Interviewer: The target is the reverse transcriptase zinc-binding domain-containing protein from Daucus carota subsp. sativus.

Target sequence: MPKCAFFFWLAIKNRLLTKDKMRLFEMQVDPRCVLCNGGLESSHHLFSNCPFFAALRAESPVQFNADWDLCRTGAFFIGNTSRIKKRIGGLFIAVAIYHTWKERNFRIHNVGKHNSPSRVLLRVKEMVRERLFSCNSFKRMAANHPGIIPLLY

Starting binder: SDIKKLEKLYDKGDYKGARKLLKKIIKKLLKEDDDDDDDDDEKKFKKYFIVMFYAQDFPDDDDLLELQMKLYKKRDKRLAQ

Folding the sequences together gives this model.
Amino acid sequence: MPKCAFFFWLAIKNRLLTKDKMRLFEMQVDPRCVLCNGGLESSHHLFSNCPFFAALRAESPVQFNADWDLCRTGAFFIGNTSRIKKRIGGLFIAVAIYHTWKERNFRIHNVGKHNSPSRVLLRVKEMVRERLFSCNSFKRMAANHPGIIPLLY
Amino acid sequence: SDIKKLEKLYDKGDYKGARKLLKKIIKKLLKEDDDDDDDDDEKKFKKYFIVMFYAQDFPDDDDLLELQMKLYKKRDKRLAQ
Repeated sequence: MPKCAFFFWLAIKNRLLTKDKMRLFEMQVDPRCVLCNGGLESSHHLFSNCPFFAALRAESPVQFNADWDLCRTGAFFIGNTSRIKKRIGGLFIAVAIYHTWKERNFRIHNVGKHNSPSRVLLRVKEMVRERLFSCNSFKRMAANHPGIIPLLY
Repeated sequence: SDIKKLEKLYDKGDYKGARKLLKKIIKKLLKEDDDDDDDDDEKKFKKYFIVMFYAQDFPDDDDLLELQMKLYKKRDKRLAQ
């Protein structure tokens, strides 16, 4: 099972073990979000309010609901969005969640070292392209919708 | 205990050692018989979450990720019964 799918599923099921949950087990963890320093780490913060993740979400080819609790019910997209854009958007958000979690851990393990949202976004888009272009059904769909390819860059 | 050893490795910044220990701990948890200890369900539950919390720190470690997924599936199977 791909890494991104696993962490996406953990986030959707509220089973990603963020610092707020670990305080319930009386662990001494610094509760601050290392991505923004403007809030406490929770799944809601990371994927709704955190400026780092918001910067990634803003670059999605489809408009996502900014409220993660609504996204977890299945209401990911705002407005009418074509089937191919939903496929790209769904993959984009899963990859963005994975790379957000990677950067969070990178900063915890490498104090004072940060990858910018722009650099992380580049890695997100690269992985989305690699996954989509390995898929024959997507290649056939993109051949019929040439405006789709520029959205991946 | 295993958790205290893991915490000491984190305090030293020895994340390579922490990953090795996590793999060892998860392999042991995968081998445990579900029937051994009904009276310690809360203690086992807490240990599982703490171990998974640390393991999630290393999303690039493919071997550790595979062990995490196996442990998650094993626990989910027990809940289904």

Designer: Every structure and binding verdict here comes from computation rather than measurement.

Interviewer: D60Q replaces a binder loop residue whose contacts are unknown, as the starting design has no reliable placement on the target. Is the mutant predicted to bind more strongly or weakly?

Designer: More weakly. Its placement is uncertain too, so the starting design remains the parent.

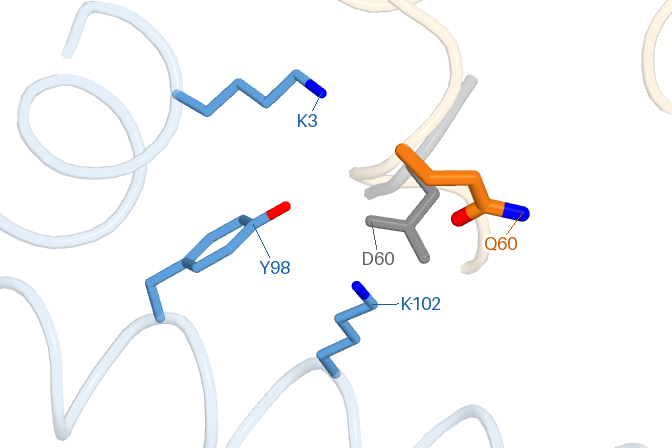
D60Q near target K3 and K102, with the old side chain gray, the new one orange and target residues blue. Dashes in these pictures mark polar contacts in a single prediction; the text goes by what most predictions agree on, which may be fewer bonds.

Interviewer: Y15N+F53I removes aromatic rings from binder helices 2 and 3, neither with known partners. Should I expect a boost?

Designer: No, expect a decline. No dependable interface emerges, and neither replacement can be singled out.

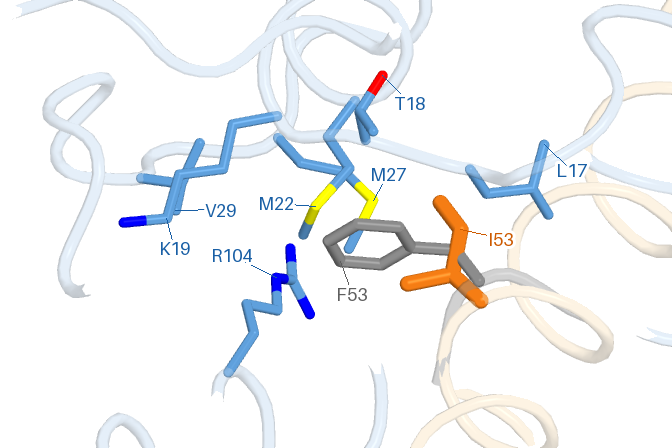
F53I with target L17, M22 and M27.

Interviewer: How does Q56I, at another unresolved position in helix 3, compare with the parent?

Designer: Its predicted affinity falls short. Isoleucine gives up side-chain hydrogen bonding, but the model cannot show whether that matters.

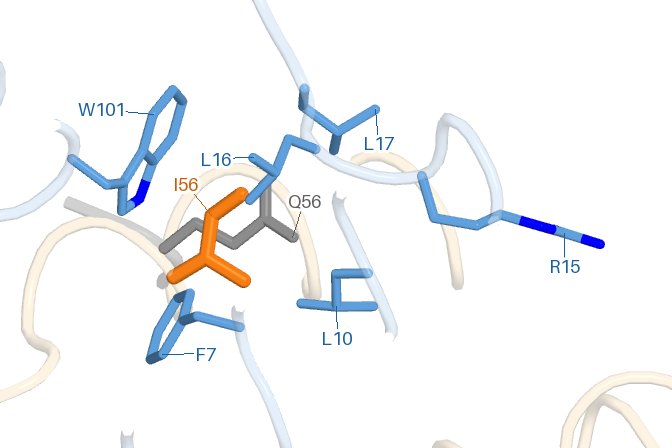
Q56I with target L10, L17 and W101.

Interviewer: Would ordering Q56N, which shortens that glutamine, give me a better binder?

Designer: No, a worse one by prediction. Keeping the amide is apparently not enough, though contacts remain unclear.

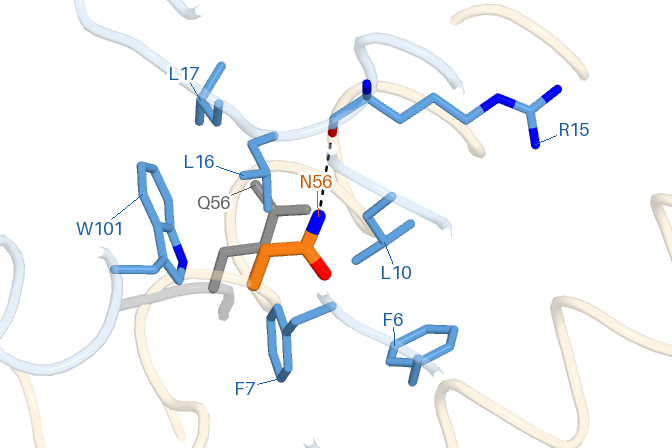
Q56N with target R15, L16 and L17.

Interviewer: Y10L+Q56M adds a helix 1 replacement, also without known partners. Stronger or weaker?

Designer: Weaker, as modelled, with no trustworthy interface to explain it.

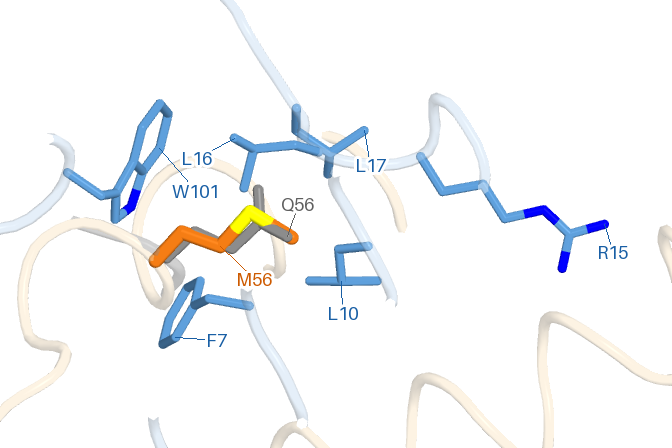
Q56M with target F7, L10 and L17.

Interviewer: Should I expect Y10K, putting a charge in place of that tyrosine, to boost binding?

Designer: No, expect essentially no change. The placement stays uncertain, and we keep the parent.

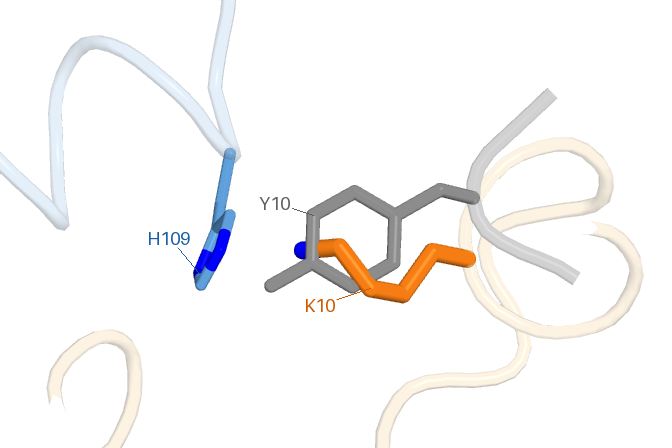
Y10K with target H109.

Interviewer: How does Q56I+Q68N compare? Q68, in helix 4, has no established contacts either.

Designer: Predicted binding falls short, and the complex is still unresolved. Q56I also loses alone, so this says little about Q68N.

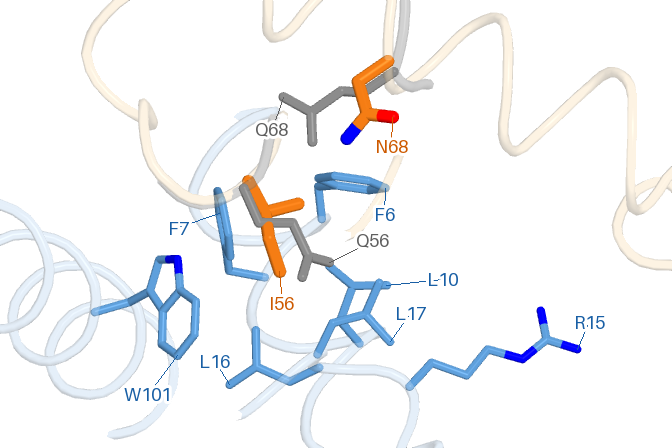
Q56I+Q68N with target F6, L10 and L17.

Interviewer: Would Q56M by itself give me a better binder?

Designer: No, a worse one is predicted. There are no firm contacts to interpret, but isoleucine, asparagine and methionine all trail glutamine here.

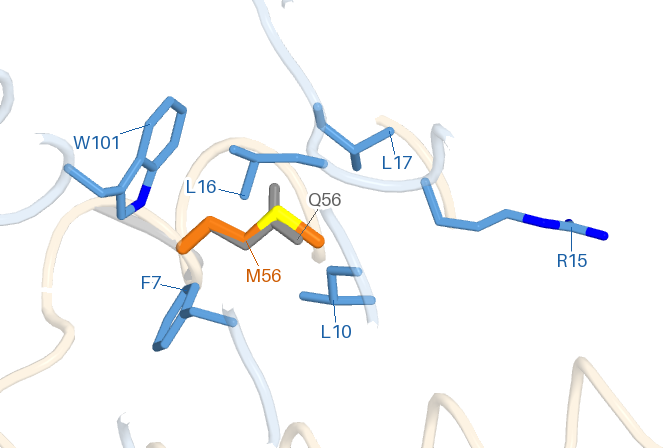
Q56M with target L10, L16 and W101.

Interviewer: M69Q replaces a helix 4 methionine with no known partners. Stronger or weaker?

Designer: Stronger in the prediction, and it becomes the parent. The binder now has a credible placement, with Q69 against target F6. That contact alone does not explain why glutamine beats methionine.

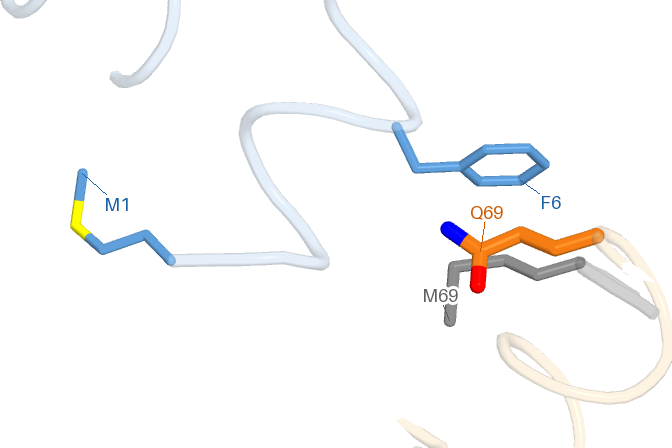
M69Q with target M1 and F6.

Interviewer: Binder P59, in a loop, rests against target F7, W101 and K102. Should I expect P59Q to boost binding?

Designer: Yes, a boost is predicted, and we carry it forward. Q59 keeps that packing and hydrogen-bonds to target N105 and the backbone of Y98 and K102. Proline has no hydrogen-bond donor, so the added polar bonds probably explain the gain. Elsewhere, binder Y10 gains a hydrogen bond to target H109, while binder D60 loses its backbone bond to target K3.

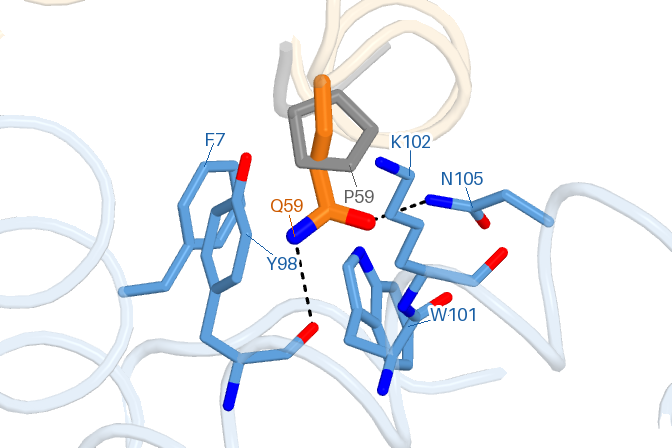
P59Q with target F7, Y98, W101, K102 and N105.

Interviewer: Binder F49, in helix 3, lies against target L17 and F25. How does F49W compare?

Designer: It falls short in predicted affinity. Tryptophan keeps those partners and reaches target R15, but binder K46 loses its hydrogen bond to the F25 backbone, and binder Q56 stops packing against target W101. The larger ring may nudge the helix out of position.

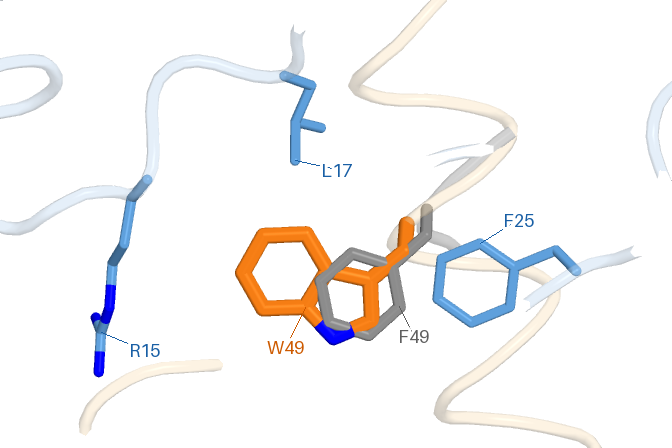
F49W with target R15, L17 and F25.

Interviewer: Binder D60 now forms a salt bridge with target K102. Would ordering D60A give me a better binder?

Designer: No, the model calls it worse. Alanine only grazes target K3. A negative charge probably suits these lysines, which would also fit the D60Q result.

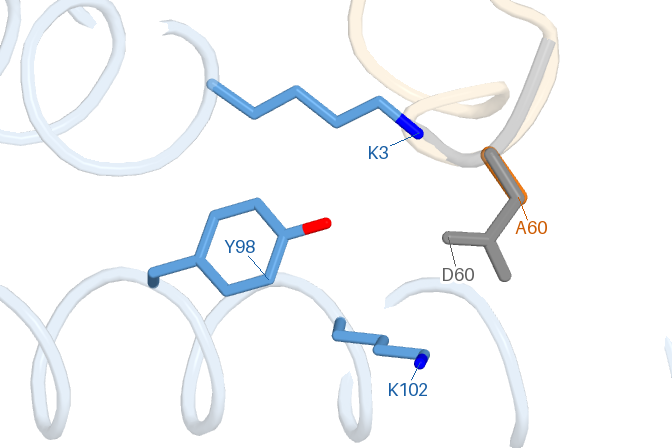
D60A with target K3, Y98 and K102.

Interviewer: Binder F53 nestles against target L17, K19, M22, M27 and V29. Is F53L stronger or weaker?

Designer: Much weaker, as computed, and the binder no longer has a reliable placement. Leucine is hydrophobic too, but this largely nonpolar patch may need a broad aromatic ring.

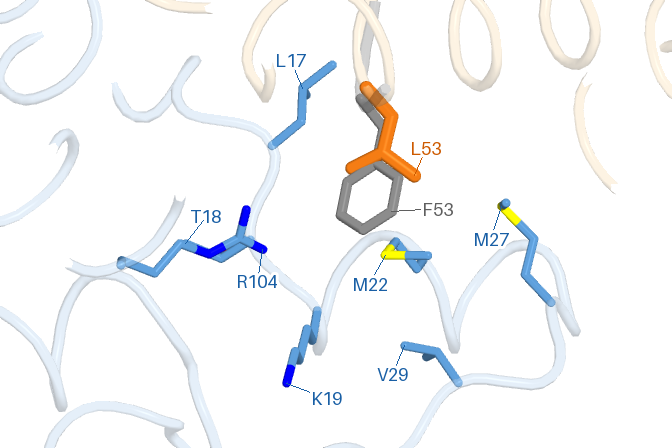
F53L with target L17, K19, M22, M27 and V29.

Interviewer: Binder Q56 touches target L17 and W101. It hydrogen-bonds to the L17 backbone, while its own backbone bonds to target W101 and N105. Should I expect a boost from Q56W?

Designer: No, expect a steep decline, with the binding arrangement becoming uncertain. Given the other replacements here, the site seems to need both glutamine's reach and its amide.

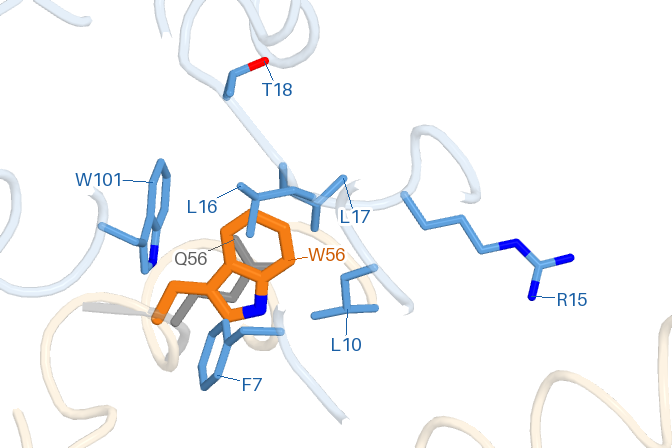
Q56W laid onto the parent's pose, with target L10, L17 and W101.

Interviewer: Binder D57, in helix 3, has a salt bridge to target R104 and a backbone hydrogen bond to N105. How does D57Q compare?

Designer: It far outperforms the parent in predicted affinity and takes its place. Q57 gives up those bonds, lies against target N105 and hydrogen-bonds to H109. Binder Y10 now packs against H109 too. Binder Q56 trades its W101 packing for target L10 and gains a bond to the R15 backbone. The longer, neutral side chain may let this whole region settle better.

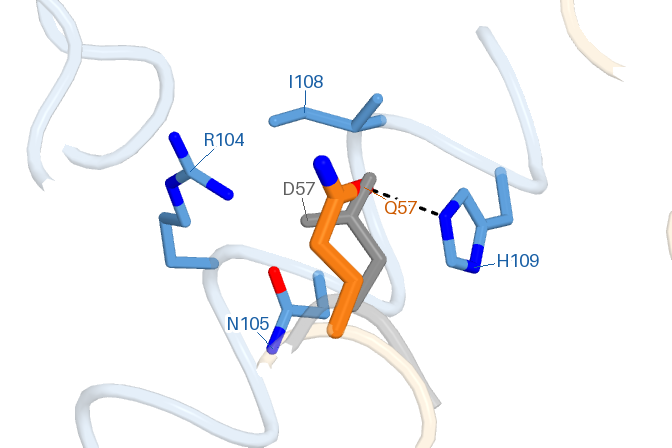
D57Q with target R104, N105, I108 and H109.

Interviewer: Binder F53 now contacts target L17, M22, M27 and V29. Binder Y72, in helix 4, touches target W9, L10 and R15, hydrogen-bonding to the last. Would F53Y+Y72T give me a better binder?

Designer: Yes, a better one is predicted, and both replacements go forward. Y53 keeps its ring on L17, M22 and M27 but leaves V29, while T72 touches only W9. These reduced contacts do not explain the gain, and neither replacement can be credited alone.

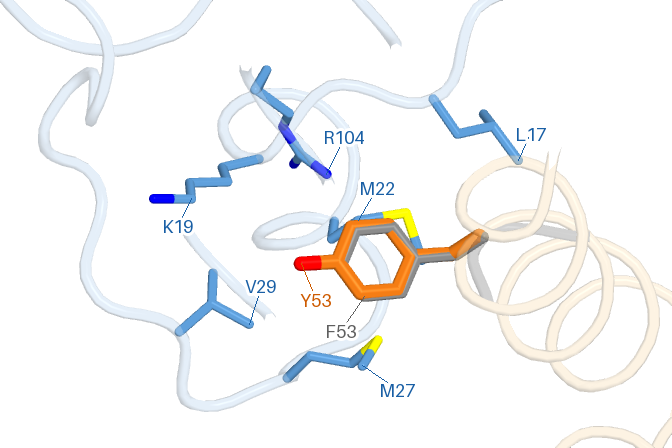
F53Y with target L17, M22, M27 and V29.

Interviewer: Binder Y15, in helix 2, leans on target H109. Is Y15F stronger or weaker?

Designer: Neither, it is predicted to be about on par, so the parent stays. Phenylalanine keeps the contact, suggesting that the hydroxyl adds little.

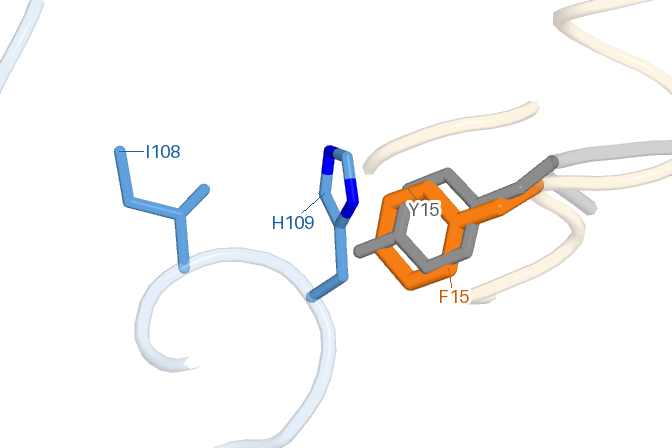
Y15F with target I108 and H109.

Interviewer: Binder R75, in helix 4, has no lasting contact with the target. Should I expect a boost from R75Y?

Designer: No, expect about the same, and we keep the parent. Tyrosine finds no steady partner either. Binder T72 and D76 gain contacts with target F6 and W9, respectively, while binder Y10 loses its bond to target H109 and binder F45 leaves target F25. Those shifts may cancel.

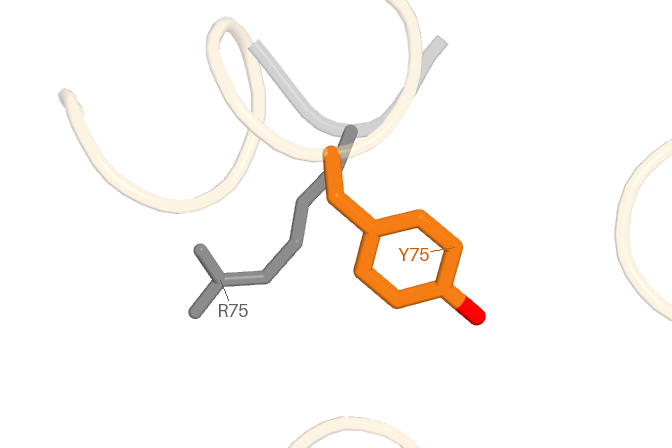
R75Y, with no target residue close enough to be drawn.

Interviewer: Which design comes out best overall?

Designer: The one carrying F53Y+D57Q+P59Q+M69Q+Y72T. It has a confidently modelled interface and is predicted to bind far better than the starting design.

Final binder: SDIKKLEKLYDKGDYKGARKLLKKIIKKLLKEDDDDDDDDDEKKFKKYFIVMYYAQQFQDDDDLLELQQKLTKKRDKRLAQ

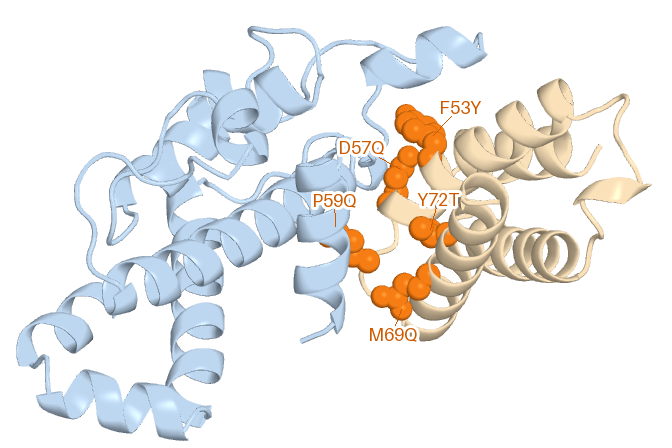
The final complex, with the target pale blue, the binder pale orange and changed side chains as orange spheres.

Interviewer: What does this target want from a binder?

Designer: The predictions favor aromatic rings on the target's hydrophobic patch at L17, M22, F25 and M27, with phenylalanine at binder position 49 and tyrosine or phenylalanine at 53. Binder F45, I50 and Y54 add to that packing.

They also favor glutamines that both pack and hydrogen-bond. Binder Q56 bonds to the target backbone at R15 and L17, Q57 to H109, and Q59 to N105 and the backbone of Y98 and K102. Binder Q69 joins L65 and Q68 against target F6, while the rings of binder Y10 and Y15 meet target H109.

Binder D60 pairs its charge with target K102. Binder D62 and D76 do likewise with target K3 and R15, though neither is varied here.

The predictions argue against replacing Q56, removing the charge at 60, losing the ring at 53 or enlarging 49 to tryptophan. They also favor judging a salt bridge by its surroundings, since giving one up at 57 accompanies a large predicted gain.